# Fitting a helical minibinder to a ferredoxin-type domain

A phenylalanine marks this site, at the end of a short helix beside a cysteine-rich loop. It belongs to the target, a 2Fe-2S ferredoxin-type domain-containing protein from a Planctomycetota bacterium. Every structure and binding outcome described here is computed, and none is measured.

Target sequence: MSKITVISATETKVAEGNGSLLEVCYDHDLPIPFGCQSGKCGICTVKVVDGKLAETSRSEAAILEAFDCGEGVRLACQAHVAGDVVLEPING

Starting design, an 85-residue minibinder: SSLRERFRRYVDEIAEVFREYGVDADEDLDRFKEIDGDLLFEMARANAEYMRRLRREGSREARRLIRITIRNFLRMVRKQLRLHQ

The binder presents its third and fourth helices to the target's helix around Phe67, the loop around Cys41, and Asn91. Each mutant is made from the running best and compared with it.

## Leu39Trp, Ile68Trp and Arg71Ser

This mutant is predicted to bind far more weakly. Originally, binder Leu39 rests on target Ala62, binder Ile68 on target Ile43 and Asn91, and binder Arg71 hydrogen-bonds to that asparagine. The mutant cannot be placed reliably on the target, so crowding by the tryptophans is only a guess.

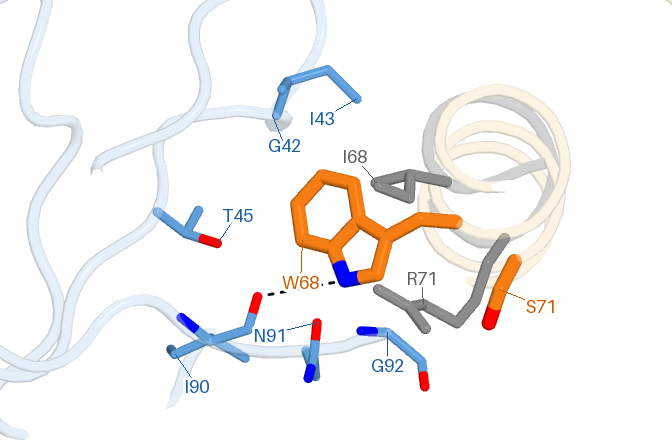
Ile68Trp and Arg71Ser near target Ile43 and Asn91, with old side chains gray, new ones orange and target residues blue. Dashes in these pictures mark polar contacts in a single prediction; only those that persist from model to model count as bonds in the text.

## Ala46Tyr

The predicted effect is negative. Binder Ala46 lies against target Lys40, and tyrosine keeps that contact while reaching target Ser38. The extra reach does not pay, perhaps because a large ring fits poorly so close to the loop.

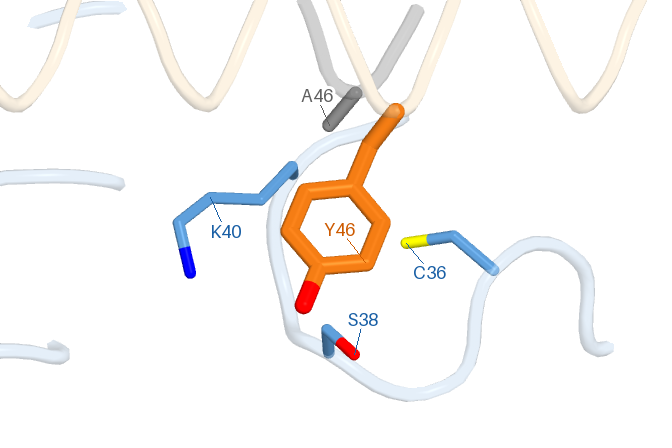
Ala46Tyr with target Cys36, Ser38 and Lys40.

## Tyr50Asp and Gln80Lys

Predicted binding is essentially unchanged. Binder Tyr50 covers target Gly35, Cys41 and Ile43; aspartate gives up the isoleucine but hydrogen-bonds to the backbone of target Cys36. Binder Gln80 only grazes target Ala66, and lysine finds no lasting partner. Gains and losses may cancel, and the starting design stays.

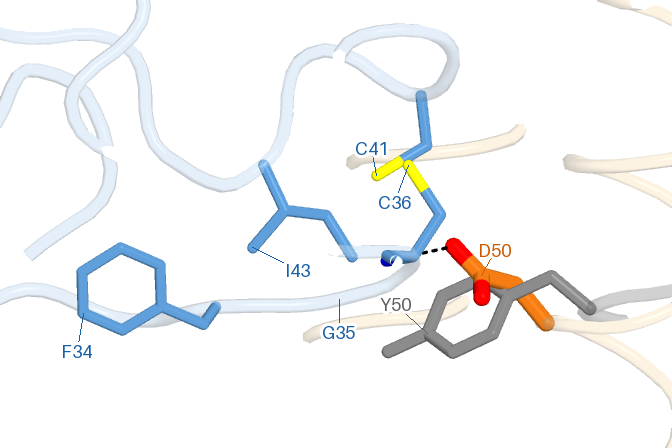
Tyr50Asp with target Gly35, Cys36, Cys41 and Ile43.

## Met43Ile

This mutant is expected to be a much stronger binder and becomes the running best. Binder Met43 lies on target Ala66 and Phe67, whereas isoleucine sits against target Ile63 and Phe67. Binder Leu39 now also reaches target Ile63, and binder Gln80 bonds to the target's Ala66 backbone, though binder Glu42 loosens from target Lys40. A compact, branched side chain seems to seat the helix better on this hydrophobic patch.

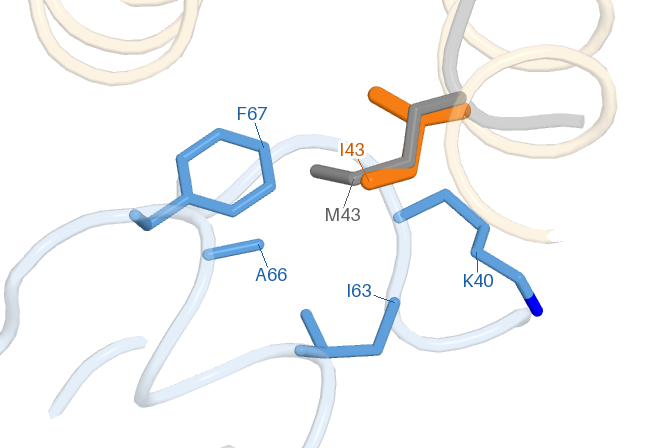
Met43Ile with target Ile63, Ala66 and Phe67.

## Glu42Lys, Arg75His and Lys79Gly

Together these edits have a strongly negative predicted effect. Binder Lys79 forms salt bridges with target Glu65 and Asp68 and bonds to the Glu65 backbone; glycine does none of this. Binder His75 keeps the arginine's bond to the target's Phe67 backbone but loses the one to Asp68. Binder Lys42 presses on target Lys40, bringing like charges together. Any of these could contribute, as could glycine's tendency to loosen a helix.

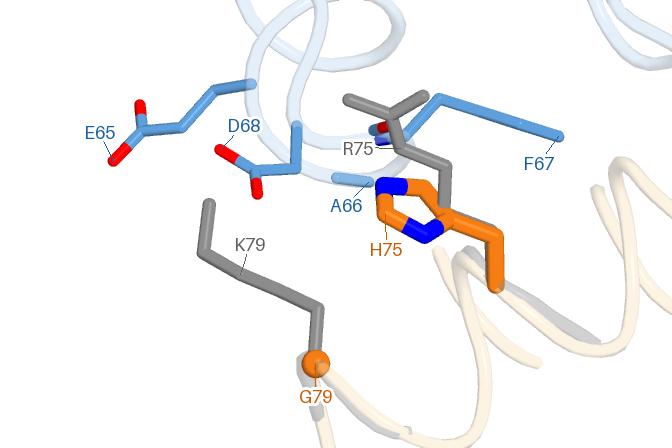
Arg75His and Lys79Gly with target Glu65, Phe67 and Asp68.

## Ile43Trp and Lys79Met

The pair is predicted to bind much more weakly. Binder Trp43 adds target Lys40 to the isoleucine's contacts, but binder Leu39 leaves the target helix and binder Asn72 loses its bond to target Gly42. Binder Met79 trades the lysine's polar links for contact with target Ala66. Both excess bulk and lost hydrogen bonding are plausible causes.

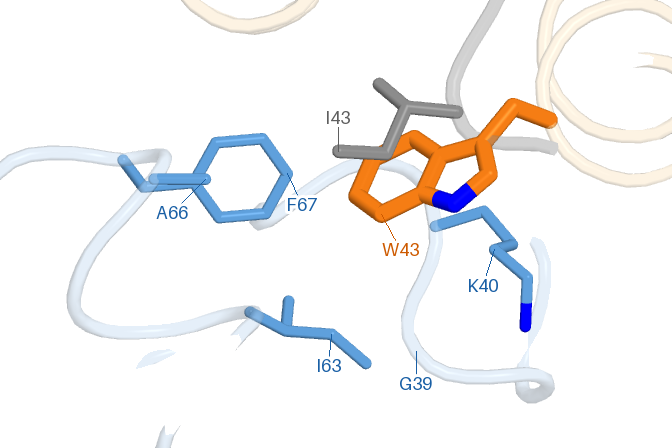
Ile43Trp with target Lys40, Ile63 and Phe67.

## Met76Phe

A far weaker binder is expected. Methionine and phenylalanine at binder position 76 both touch target Ala66 and Phe67. Elsewhere, binder Ile68 gains contact with target Ile43, while binder Asn72 stops packing against target Gly42. These small shifts do not explain so large a loss.

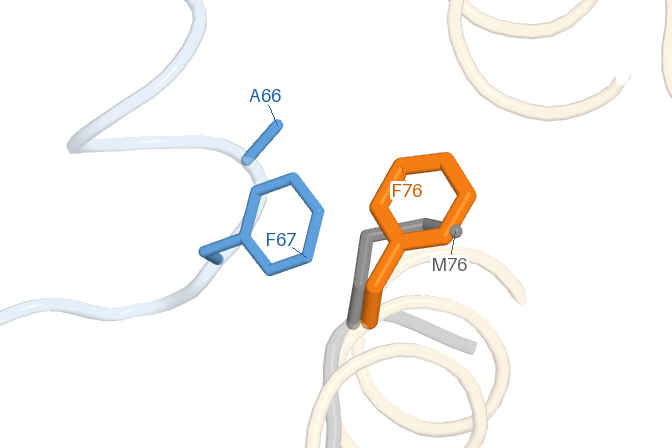
Met76Phe with target Ala66 and Phe67.

## Leu65Ala

The predicted effect is sharply negative. Binder Leu65 leans on target Ile43, which alanine can hardly reach, and binder Gln80 loses its bond to target Ala66. This position appears to need enough nonpolar length to cover the target's isoleucine.

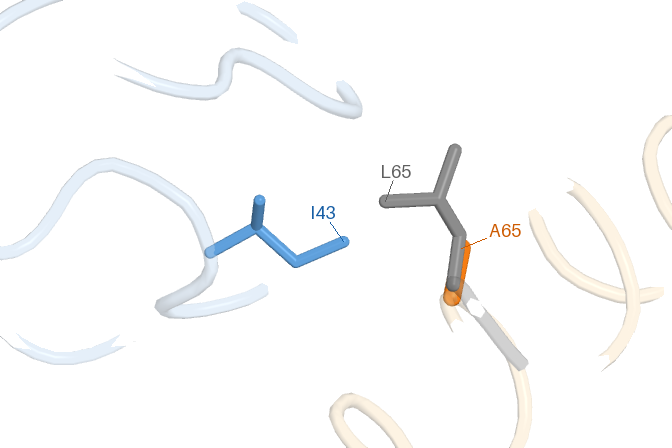
Leu65Ala with target Ile43.

## Thr69Met, Arg71Gln and Met76Phe

This mutant is predicted to bind more tightly, and all three edits carry forward. Binder Thr69 only brushes target Ile43, whereas methionine packs against it and target Cys41. Binder Gln71 gives up the arginine's hydrogen bond to target Asn91, and binder Phe76 again meets target Ala66 and Phe67. Since Met76Phe alone is unfavorable, its companions must offset it or alter its fit. The added hydrophobic cover from Met69 is an appealing explanation, but no mutant isolates it.

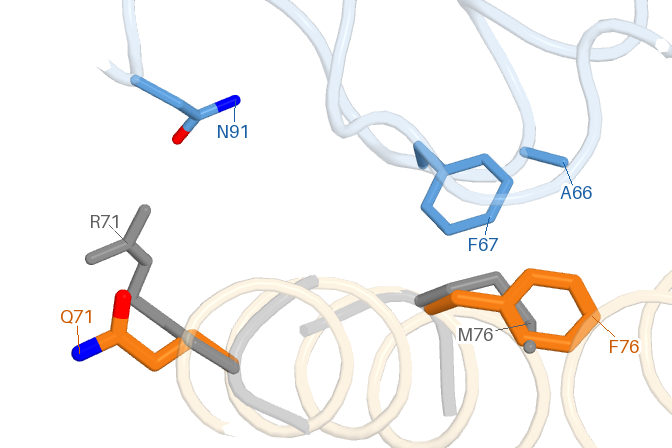
Met76Phe and Arg71Gln with target Ala66, Phe67 and Asn91.

## Asp28Glu and Tyr50Leu

The predicted effect is positive, making this the running best. Binder position 28, in the second helix, has no lasting target contact with either acid. Binder Tyr50 by now touches target Gly35 and Cys36, and leucine keeps both while adding target Cys41. Leucine may follow the loop's surface more closely, though the credit cannot be divided between the edits.

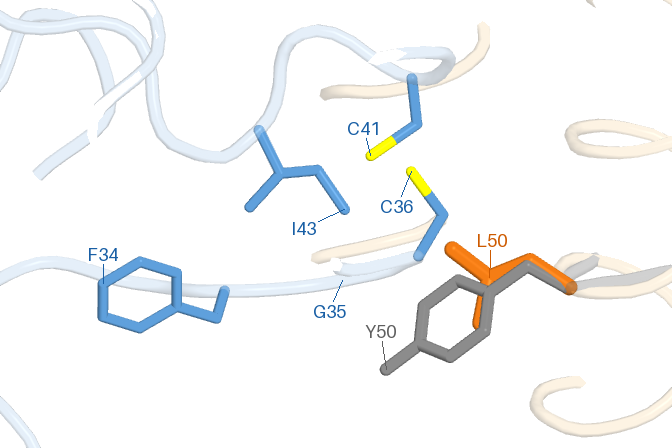
Tyr50Leu with target Gly35, Cys36 and Cys41.

## Arg75Met and Lys79Asn

No appreciable change in binding is predicted, and neither edit is kept. Binder Met75 loses the arginine's bond to the target's Phe67 backbone. Binder Asn79 gives up the lysine's salt bridges but bonds to the backbone at target Glu65 and Ala66. Unlike glycine or methionine, asparagine can still engage the end of the target helix through its side chain, which may matter more than charge.

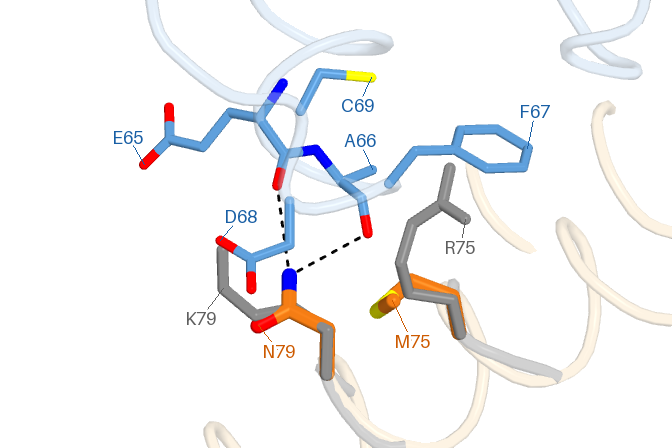
Lys79Asn and Arg75Met with target Glu65, Ala66, Phe67 and Asp68.

## Arg64Lys and Arg75Asn

This mutant is expected to be a weaker binder. Binder Arg64 bonds to the backbone of target Asn91, and binder Arg75 to that of target Phe67 while resting on target Asp68. Neither replacement holds a contact. Arginine's reach probably helps, although the preceding mutant shows that Arg75 can be spared in some settings.

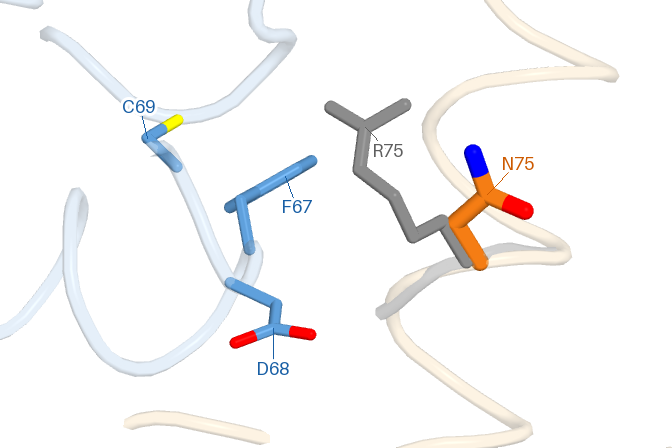
Arg75Asn with target Phe67 and Asp68.

## Ile43Met, Leu65Met and Phe76Ala

Binding is predicted to weaken. Binder Met43 adds target Ala66 to the isoleucine's contacts, and binder Met65 touches target Ile43 as leucine does. Binder Ala76 keeps target Phe67 but loses Ala66, as does the hydrogen bond from binder Gln80 to that alanine. Reversing the favorable Met43Ile edit may contribute, alongside the smaller side chain at 76.

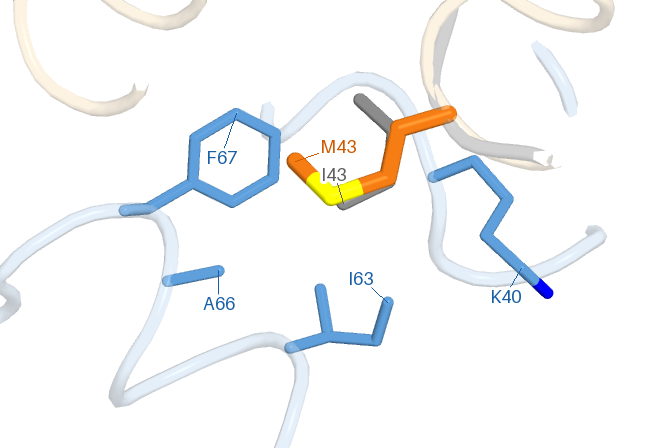
Ile43Met with target Ile63, Ala66 and Phe67.

## Ala46Gly and Phe76Trp

The predicted effect is heavily negative. Binder Gly46 nearly loses the alanine's contact with target Lys40. Binder Trp76 touches target Ala66 and Phe67 as before, but binder Asn72, a helical turn away, lets go of target Gly42 and Phe67. The larger ring may displace it, or glycine may unsettle the third helix.

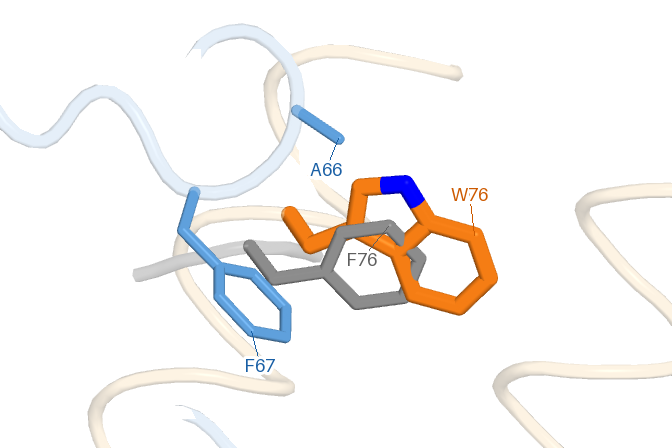
Phe76Trp with target Ala66 and Phe67.

## Leu50His, Ile68Glu and Phe76Leu

This combination is expected to be a much weaker binder. Binder His50 keeps target Gly35 but loses both cysteines, and binder Glu68 keeps target Asn91 but leaves target Ile43. Binder Leu76 retains the phenylalanine's partners. Binder Leu65 also leaves target Ile43, and binder Asn72 loses its backbone bonds. A charge beside the target's hydrophobic isoleucine is one possible cause of this retreat.

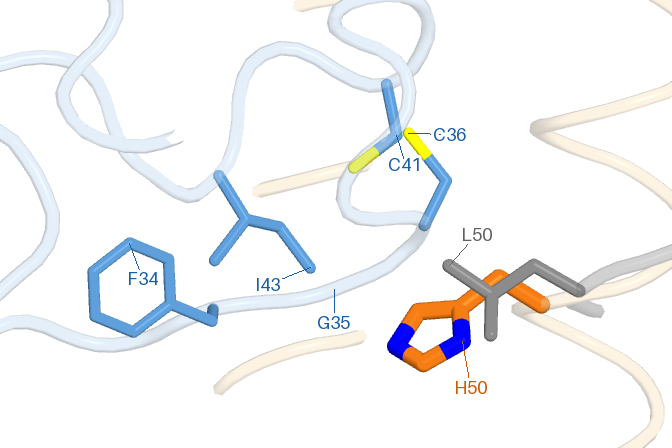
Leu50His with target Gly35, Cys36 and Cys41.

## Ile35Leu and Asp36Glu

The predicted effect is neutral, so the running best stands. Both edits are conservative and lie in a binder loop with no steady hold on the target before or after, which probably explains the indifference.

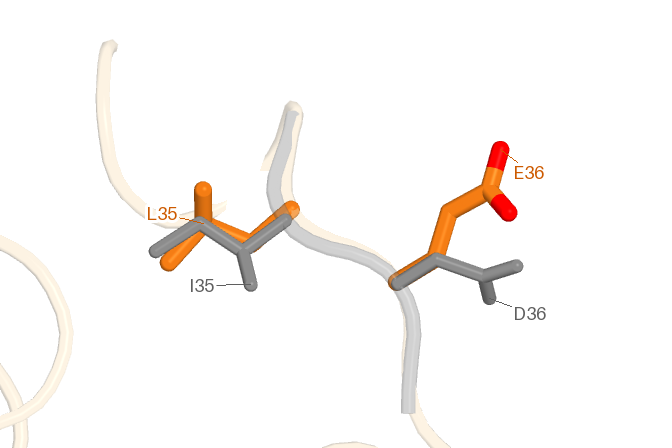
Ile35Leu and Asp36Glu, with no target residue close enough to be drawn.

## Asn72Ser and Phe76Tyr

The mutant is predicted to bind far more weakly. Binder Asn72 hydrogen-bonds to the backbone of target Cys41 and Gly42, whereas the shorter serine only touches target Phe67. Binder Tyr76 keeps the phenylalanine's contacts, but binder Leu39 and Ile43 both lose target Ile63. Loss of the amide's grip is a likely cause, though the tyrosine hydroxyl may share the blame.

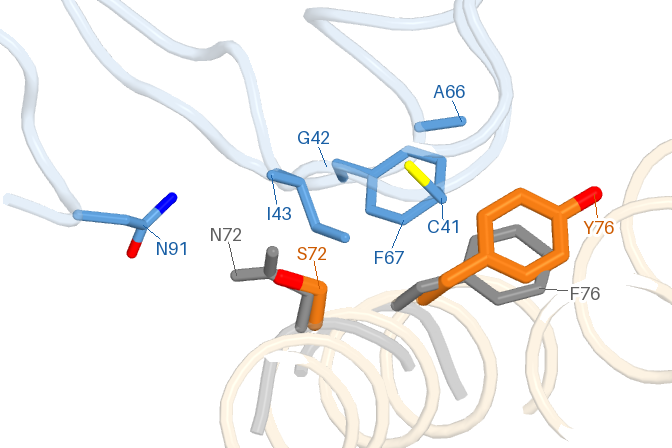
Asn72Ser and Phe76Tyr with target Cys41, Gly42, Ala66 and Phe67.

## Phe73Met

Predicted binding stays about level, and the edit is not retained. Binder Phe73 merely skims target Phe67, and methionine makes no lasting contact. The position seems peripheral, even though binder Asn72 and Gln80 loosen somewhat.

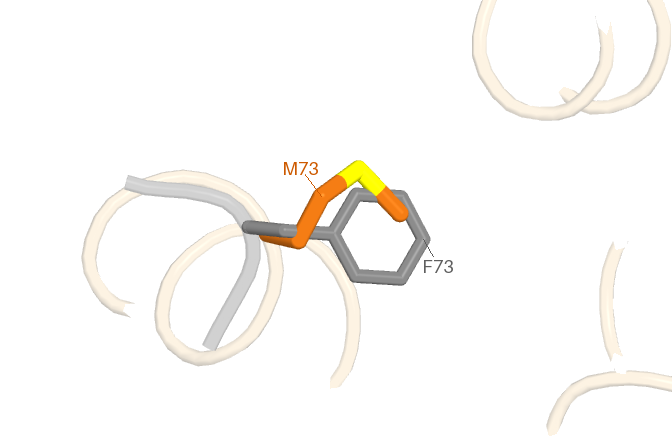
Phe73Met, with no target residue near enough to be drawn.

## The resulting design

The best design overall carries Asp28Glu, Met43Ile, Tyr50Leu, Thr69Met, Arg71Gln and Met76Phe. It is predicted to bind far more tightly than the start, with a confidently modelled interface.

Final sequence: SSLRERFRRYVDEIAEVFREYGVDADEELDRFKEIDGDLLFEIARANAELMRRLRREGSREARRLIRIMIQNFLRFVRKQLRLHQ

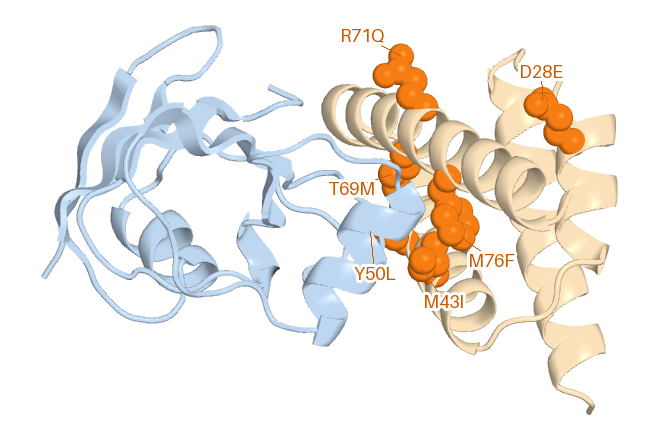
The whole final complex, with the target pale blue, the binder pale orange and side chains that differ from the start as orange spheres.

## What the target wants

The predictions favor well-fitted hydrophobic cover in two places. Binder Leu39 and Ile43 meet the target helix around Ile63 and Phe67, with isoleucine clearly preferred to methionine at 43. Binder Leu65, Ile68 and Met69 surround target Ile43. Along the cysteine-rich loop, a small alanine suits binder position 46 and leucine suits 50. Binder Phe76 depends on its context, appearing in a gain only alongside Met69 and Gln71.

The favored polar side chains reach the target's backbone: binder Asn47 at Lys40, Asn72 at Cys41 and Gly42, and Arg64 at Asn91. At the acidic end of the target helix, binder Arg75 and Lys79 serve well, as does Met75 paired with Asn79.

The predictions argue against tyrosine at binder position 46 and alanine at 65. Less certainly, because these edits come in groups, they discourage tryptophan or glycine at the interface, a charge at 68, a shorter side chain at 72, and any residue at 79 whose side chain cannot hydrogen-bond.